The binder, a nanobody, covers a largely helical surface of an EthD domain-containing protein from Sphingomonas, along with parts of the neighbouring strands. All structures and changes in binding described here are computed, and none has been checked by measurement.

Target: MMVTMTVLYPYDAEKPFDEAYFTATHVPLLKEVWGDAVTVVSVHHALAGLSGDPAFSTIAQVDFASMEAFQQAMAQPRSAEVQGDVVNYSGVVPQVQLSRKVA

Starting nanobody: EVQLQESGGGLVQAGGSLRLSCAASGRTSSIVGRGWFRQAPGKEREFVAEIFPFDGETYYADSVKGRFTISRDNAKNTVYLQMNSLKPEDTAVYYCAALVERGFFLTYWGQGTQVTVSS

Modelled complex:
């Protein structure tokens, strides 16, 4: 069963998301550390909100091959390095949830 | 901080059973998953089982499916691993794990309990 870690970066006009760092440095780092456990990384930057500012500036979705792959990845010592890198591209604390992929 | 304490390890003959316990204390409100890992000599620590408090769903490594059962007692803040039909290959130090959410996912570890399965 595939699982997805969804990382939601709240929108804050005063705390912009560093897209260049994220794509050039952070995504390669997570792929290096988590390796084959990760099957897909998709990152979406907001264009608009329906009735105002978007709720999130950026939504990242990291697919793992299985719950076992996810749990094994989170247990790696270098996973703290991936998580700690957030300060280099985000001025906000992200919201994170784990979901199962149903379609 | 989350603190985890395992108990219930020991020596058992192949085909036997053991039940491991893991009590959690400290800042337990941030725990989003409870589970078990194991580490055999010379091998990496590997996932065994997880239970998510949110919906009670359970997940198992393929090597233990049908033999091991994870369960919980919310009143005691404790999870259990019932290990049946034990094999020598199950010999390892078993670690209780707590998946914690604080902006990202983090895993907290217990000290480990030895399980030895003799043939």
């Amino acid at each position: 069963m595939m699982v997805t870690m969804t990382v939601l970066y709240p929108y804050d006009a005063e705390k912009p998301f560093d897209e260049a760092y994220f794509t050039a440095t952070h995504v390669p780092l997570l792929k290096e550390v988590w390796g084959d456990a990760v099957t897909v990384v998709s990152v979406h930057h907001a264009l608009a909100g329906l009735s105002g500012d978007p709720a999130f500036s950026t939504i990242a979705q990291v697919d793992f091959a299985s719950m076992e792959a996810f749990q094994q990845a989170m247990a790696q010592p270098r996973s703290a390095e991936v998580q700690g890198d957030v300060v280099n591209y985000s001025g906000v604390v992200p919201q994170v949830q784990l979901s199962r992929k149903v379609a | 901080e989350v603190q985890l304490q395992e108990s219930g390890g020991g020596l058992v003959q192949a085909g036997g059973s053991l039940r491991l316990s893991c009590a959690a204390s400290g800042r337990t409100s941030s725990i989003v998953g409870r589970g078990w890992f194991r580490q055999a000599p010379g091998k990496e620590r590997e996932f065994v089982a997880e239970i998510f408090p949110f919906d009670g769903e359970t997940y198992y490594a393929d090597s233990v499916k049908g033999r091991f059962t994870i369960s919980r007692d919310n009143a005691k803040n404790t999870v259990y691993l019932q290990m049946n039909s034990l094999k020598p290959e199950d010999t390892a130090v078993y670690y209780c794990a707590a998946l914690v959410e604080r902006g990202f996912f983090l895993t907290y570890w217990g000290q480990g309990t030895q399980v030895t399965v003799s043939s």

Numbering runs sequentially along each chain, not by an antibody scheme. The nanobody's framework lies against target E68, Q71, Q72 and A75, while its CDR2 and CDR3 loops reach nearby nonpolar side chains. Every replacement is in the nanobody, and each variant is compared with the baseline, the best design so far.

## Variant 1

Does predicted binding get worse or better with F52→W and L106→Y?

Result: Worse, most likely. In the baseline, F52 in CDR2 rests on target M67 and L98, and L106 in CDR3 on target Q83. Both replacements add bulk, but with no reliable pose, neither can be singled out.

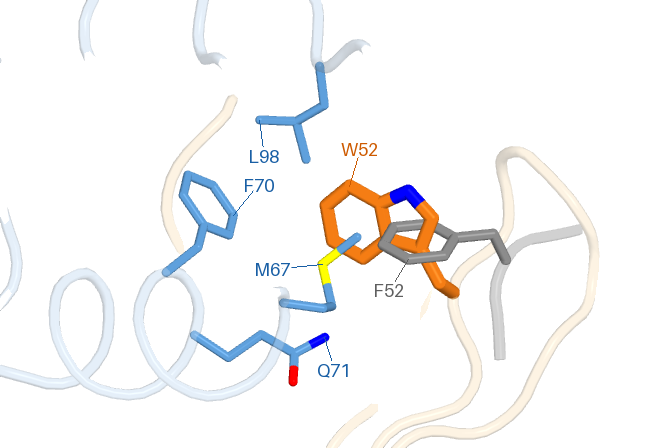
F52→W beside target M67, F70, Q71 and L98, with the old side chain gray, the new one orange and the target's residues blue. Dashes in these pictures mark polar contacts in a single prediction; the description keeps to bonds found in a majority of the models.

## Variant 2

Is complex formation favoured or disfavoured by Y59→Q and F105→W?

Result: Strongly disfavoured, by prediction. Y59 in CDR2 covers target M1 and M67, while F105 in CDR3 nestles among target M5, F70, M74 and V96 to L98. No dependable pose emerges. Tryptophan may crowd that patch, and glutamine may cover methionine poorly.

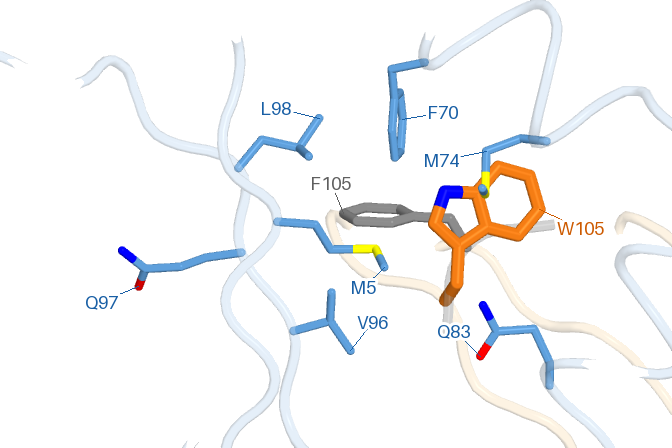
F105→W among target M5, F70, M74 and V96.

## Variant 3

Do F104→H and F105→Y improve binding?

Result: No, predicted binding is far worse. F104 in CDR3 lies against target V7, Q83, V86 and P94, and F105 also has mostly nonpolar neighbours. The variant cannot be placed reliably; adding polar atoms to both rings plausibly suits this greasy surface badly.

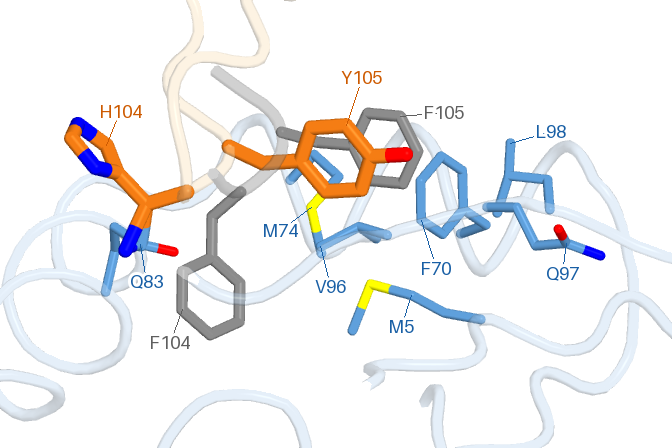
F104→H and F105→Y near target M5, F70, M74 and Q83.

## Variant 4

Is binding expected to get worse or better with F54→R and L106→Y?

Result: Better, most likely. Where leucine touched target Q83, Y106 lies across target Q71, M74 and A75 and forms a backbone-to-backbone hydrogen bond with M74. Nanobody F104 gains a backbone hydrogen bond to target Q83, although F52 loses its contacts.

Position 54 in CDR2 makes no lasting contact either way, so tyrosine's broad ring is the likelier contributor, though it is not tested alone. This casts suspicion on W52 in variant 1. Both replacements enter the baseline.

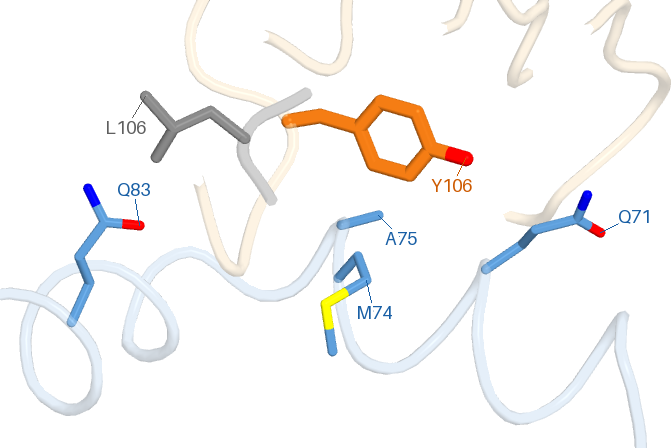
L106→Y beside target Q71, M74, A75 and Q83.

## Variant 5

Do Y59→V and G103→Q favour or disfavour the complex?

Result: They are predicted to disfavour it. Valine still touches target M67, but offers less surface than tyrosine. In CDR3, G103 grazes target Q83 and V96, and glutamine only Q83. Nanobody R102 also loses target V93, and nanobody D62 approaches the like-charged target E68. Any of these could contribute.

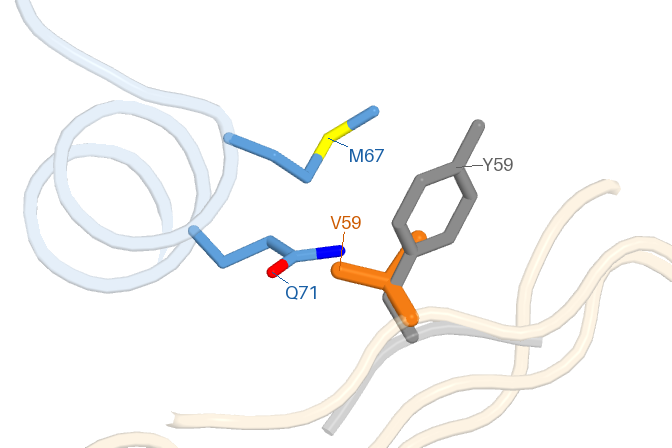
Y59→V beside target M67 and Q71.

## Variant 6

Is binding improved by F104→T and F105→Y?

Result: No, the computed binding is much poorer. In this baseline F104 contacts target V82, Q83 and V86, and F105 lies on target S79, A80 and Q83. The variant has no trustworthy pose. Threonine gives up a large nonpolar ring, but Y105, shared with variant 3, is also suspect.

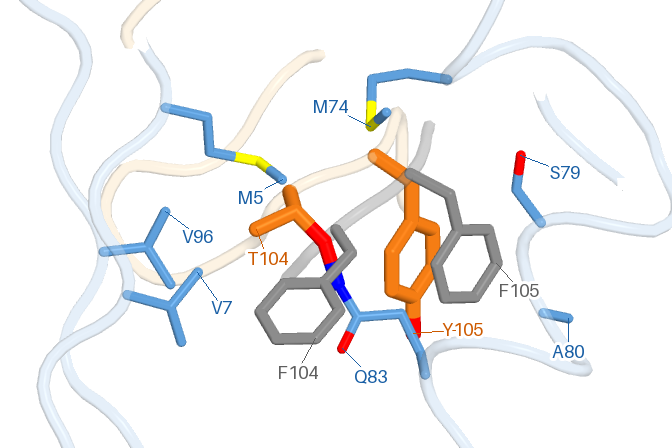
F104→T and F105→Y near target M5, M74, S79, A80 and Q83.

## Variant 7

Does modelled binding get worse or better with R102→E and Y106→F?

Result: Much worse, most likely. R102 in CDR3 touches target V93, whereas glutamate finds no steady partner. F106 sits on target A80, giving up tyrosine's contacts with target Q71, M74 and A75 and its backbone bond. Either the charge reversal or the missing hydroxyl might unsettle the loop.

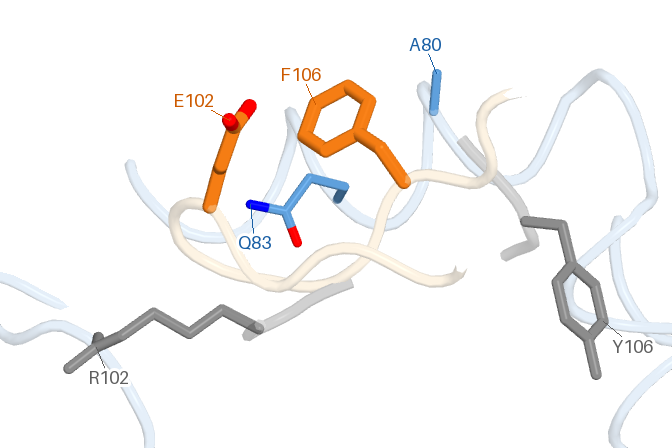
Y106→F and R102→E near target A80 and Q83, with the old binder laid onto the new pose.

## Variant 8

Is complex formation favoured or disfavoured by L99→R and Y106→F?

Result: Heavily disfavoured in the prediction. L99 in CDR3 has no steady target contact in this baseline, so arginine might disturb the loop itself, while the other replacement alters the ring lying on target M74. Without a credible pose, the cause stays open.

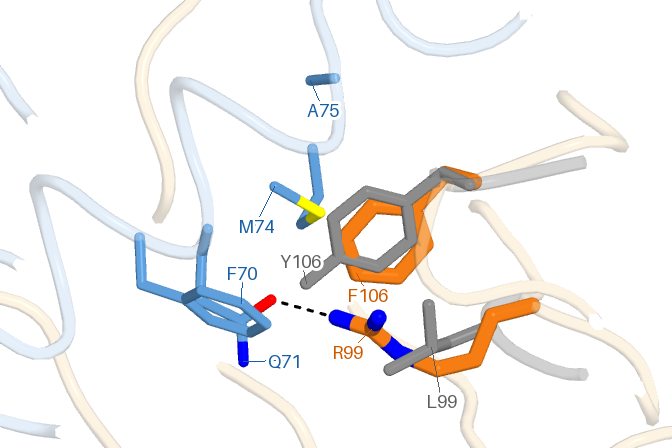
Y106→F and L99→R near target F70, Q71, M74 and A75.

## Variant 9

Do R102→G and G103→Y improve binding?

Result: Yes, predicted binding is far better. Position 102 trades its contact with target V93 for a backbone hydrogen bond to target Q83. Y103 only grazes Q83, so its direct contact explains little. Nanobody F52 regains target M67, and F104 now sits among target M5, W34, M74, V82 and Q83.

Glycine permits backbone angles that other residues resist, so moving it one place may let the loop settle more snugly. The pair shares the credit and joins the baseline.

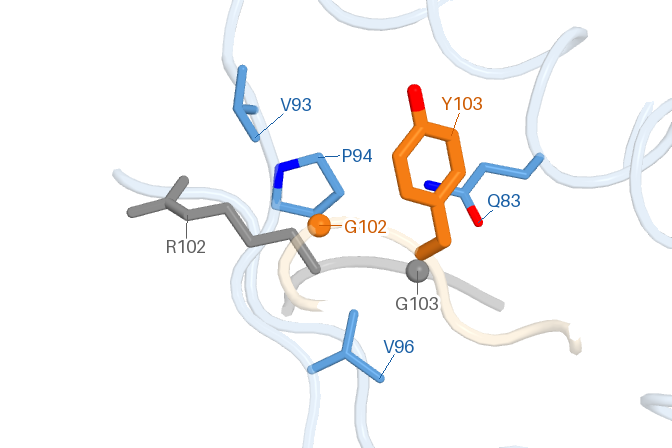
R102→G and G103→Y near target Q83, V93, P94 and V96.

## Variant 10

Does predicted binding get worse or better with Y59→D and F104→L?

Result: Far worse, most likely. Aspartate puts a charge where tyrosine covers target M67, and leucine may underfill the hollow around target M5, W34 and M74. Both explanations are inferences, since the variant yields no reliable pose.

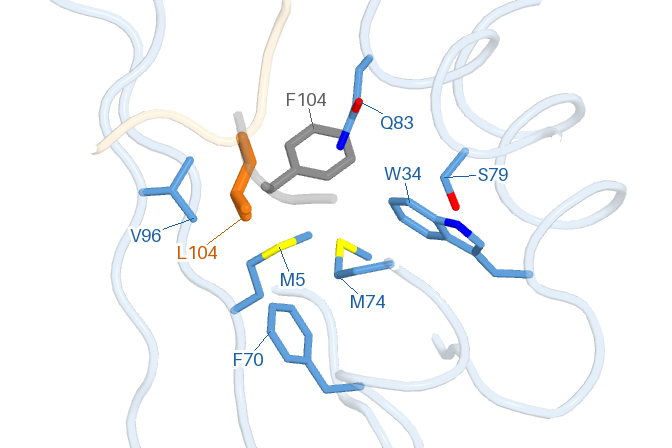
F104→L among target M5, W34, M74 and Q83.

## Variant 11

Is the complex favoured or disfavoured by Y103→H and Y106→F?

Result: Strongly disfavoured, as modelled. H103 makes fuller contact with target Q83 than tyrosine did. F106 keeps target M74, A75 and the backbone bond but loses Q71, and nanobody F104 slips off target M74. These modest changes do not fully explain so large a drop.

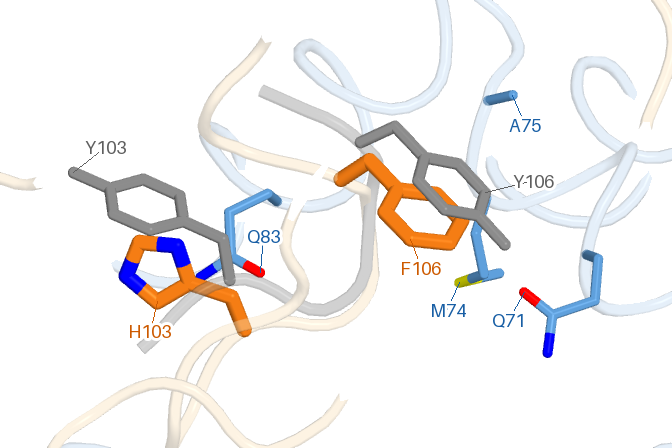
Y106→F and Y103→H beside target Q71, M74, A75 and Q83.

## Variant 12

Do P53→W and Y106→R improve binding?

Result: No, they are predicted to make it much worse. Position 53 in CDR2 has no steady contact either way, though losing proline could alter that loop. R106 leaves tyrosine's site for target Q83, perhaps because a flexible, charged chain substitutes poorly for a ring. The pose shifts, breaking hydrogen bonds to target E68, Q71 and Q83.

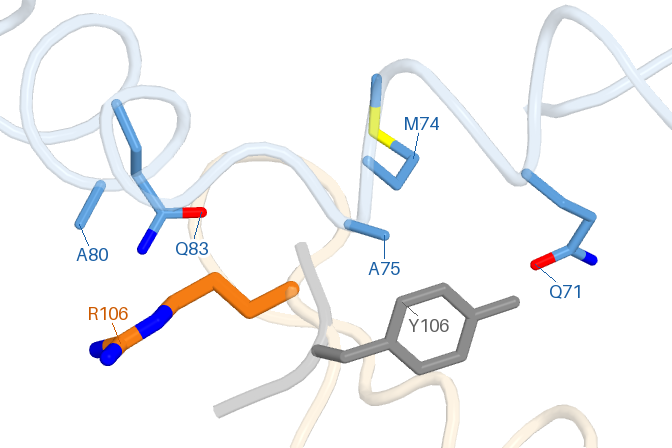
Y106→R near target Q71, M74, A75 and Q83.

## Variant 13

Is binding expected to get worse or better with Y103→G and Y106→K?

Result: Far worse, most likely. G103 merely brushes target V93, P94 and V96, and K106 only skims target Q83. The nanobody shifts, losing the bond from G102 to target Q83 and the contact of F104 with target M74. Removing both rings probably leaves CDR3 poorly braced.

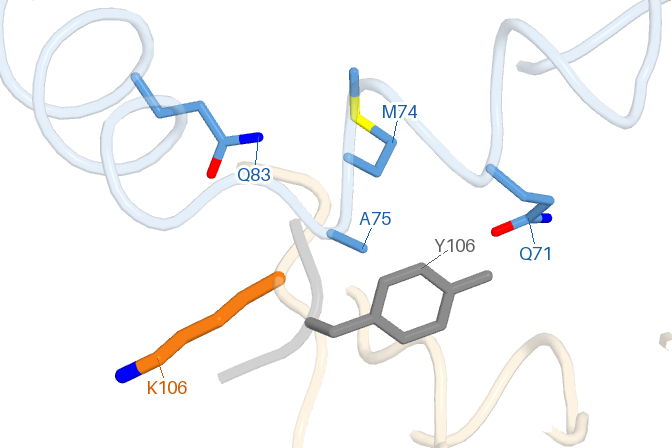
Y106→K near target Q71, M74, A75 and Q83.

## Variant 14

Is complex formation favoured or disfavoured by G102→Y and Y103→H?

Result: Greatly disfavoured, according to the calculation. Y102 touches target V93, as arginine once did, in place of glycine's backbone bond to target Q83. H103 rests on Q83, while nanobody F104 leaves target M74 and picks up V86 and V96. This fits a need for glycine at 102, though histidine may share the blame.

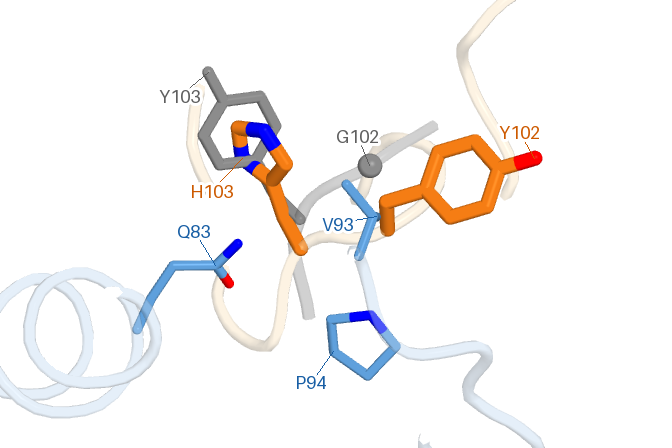
G102→Y and Y103→H near target Q83, V93 and P94.

## Variant 15

Do R34→M and T107→A improve binding?

Result: Yes, predicted binding is better. Neither position 34 in CDR1 nor 107 in CDR3 holds a steady target contact, before or after, so the contacts do not explain the gain. An indirect effect on loop shape is possible. Both replacements are carried into the baseline.

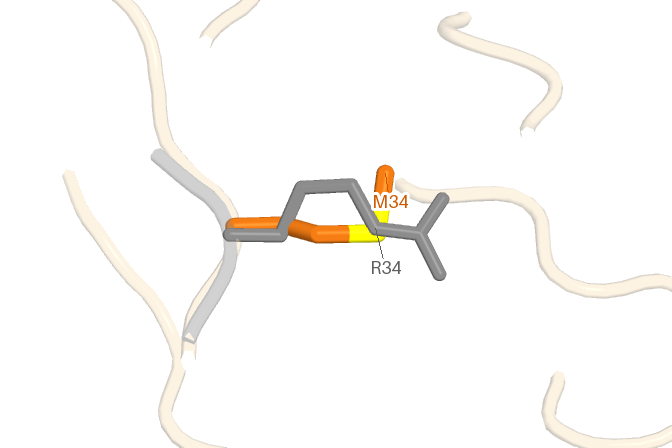
R34→M, with no target residue close enough to be drawn.

## Variant 16

Does modelled binding get worse or better with E101→Y and Y106→L?

Result: Much worse, most likely. Position 101 in CDR3 makes no lasting contact with either side chain. L106 only grazes target M74 and Q83, the backbone bond to M74 disappears, and the pose shifts. Leucine probably cannot cover the helix as tyrosine does.

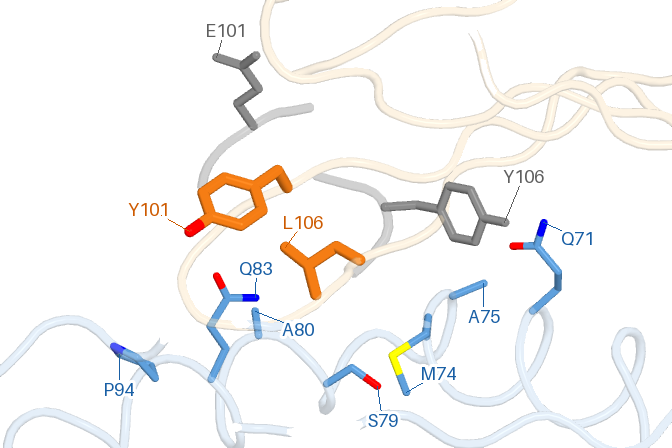
Y106→L and E101→Y near target Q71, M74, A75 and Q83.

## What the target wants

The best design is variant 15, carrying R34→M, F54→R, R102→G, G103→Y, L106→Y and T107→A. Its predicted binding is far better than the start's, and its interface is modelled with confidence.

Final nanobody: EVQLQESGGGLVQAGGSLRLSCAASGRTSSIVGMGWFRQAPGKEREFVAEIFPRDGETYYADSVKGRFTISRDNAKNTVYLQMNSLKPEDTAVYYCAALVEGYFFYAYWGQGTQVTVSS

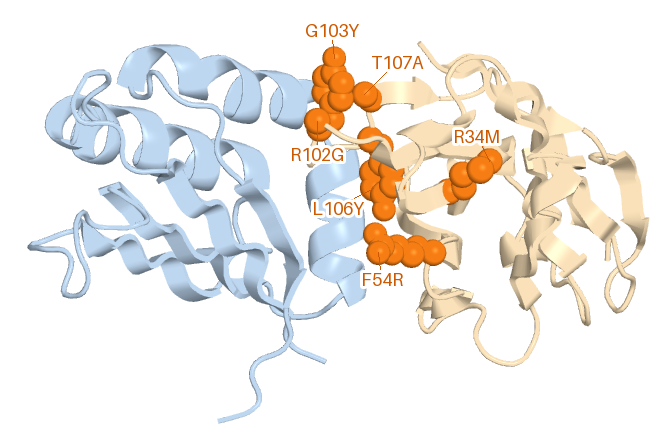
The final complex, with the target pale blue, the binder pale orange and side chains that differ from the start as orange spheres.

The predictions favour an aromatic CDR3: F104 in the hollow by target M5, W34, M74 and V82, F105 against target M74, S79, A80 and Q83, and Y106 across target Q71, M74 and A75. They also favour glycine at 102 paired with tyrosine at 103. The backbones of nanobody G102 and F104 hydrogen-bond to target Q83, and that of Y106 to target M74.

Around this core, nanobody F52 and Y59 cover target M67, and E50 hydrogen-bonds to target Q71. Framework F37, R45, F47 and W109, never varied, hold the helix from target E68 to A75.

The predictions argue against smaller or more polar residues at nanobody positions 59 and 104, larger rings at 52 and 105, and exchanging Y106 even for phenylalanine. Because every replacement comes paired with another, these preferences remain inferences.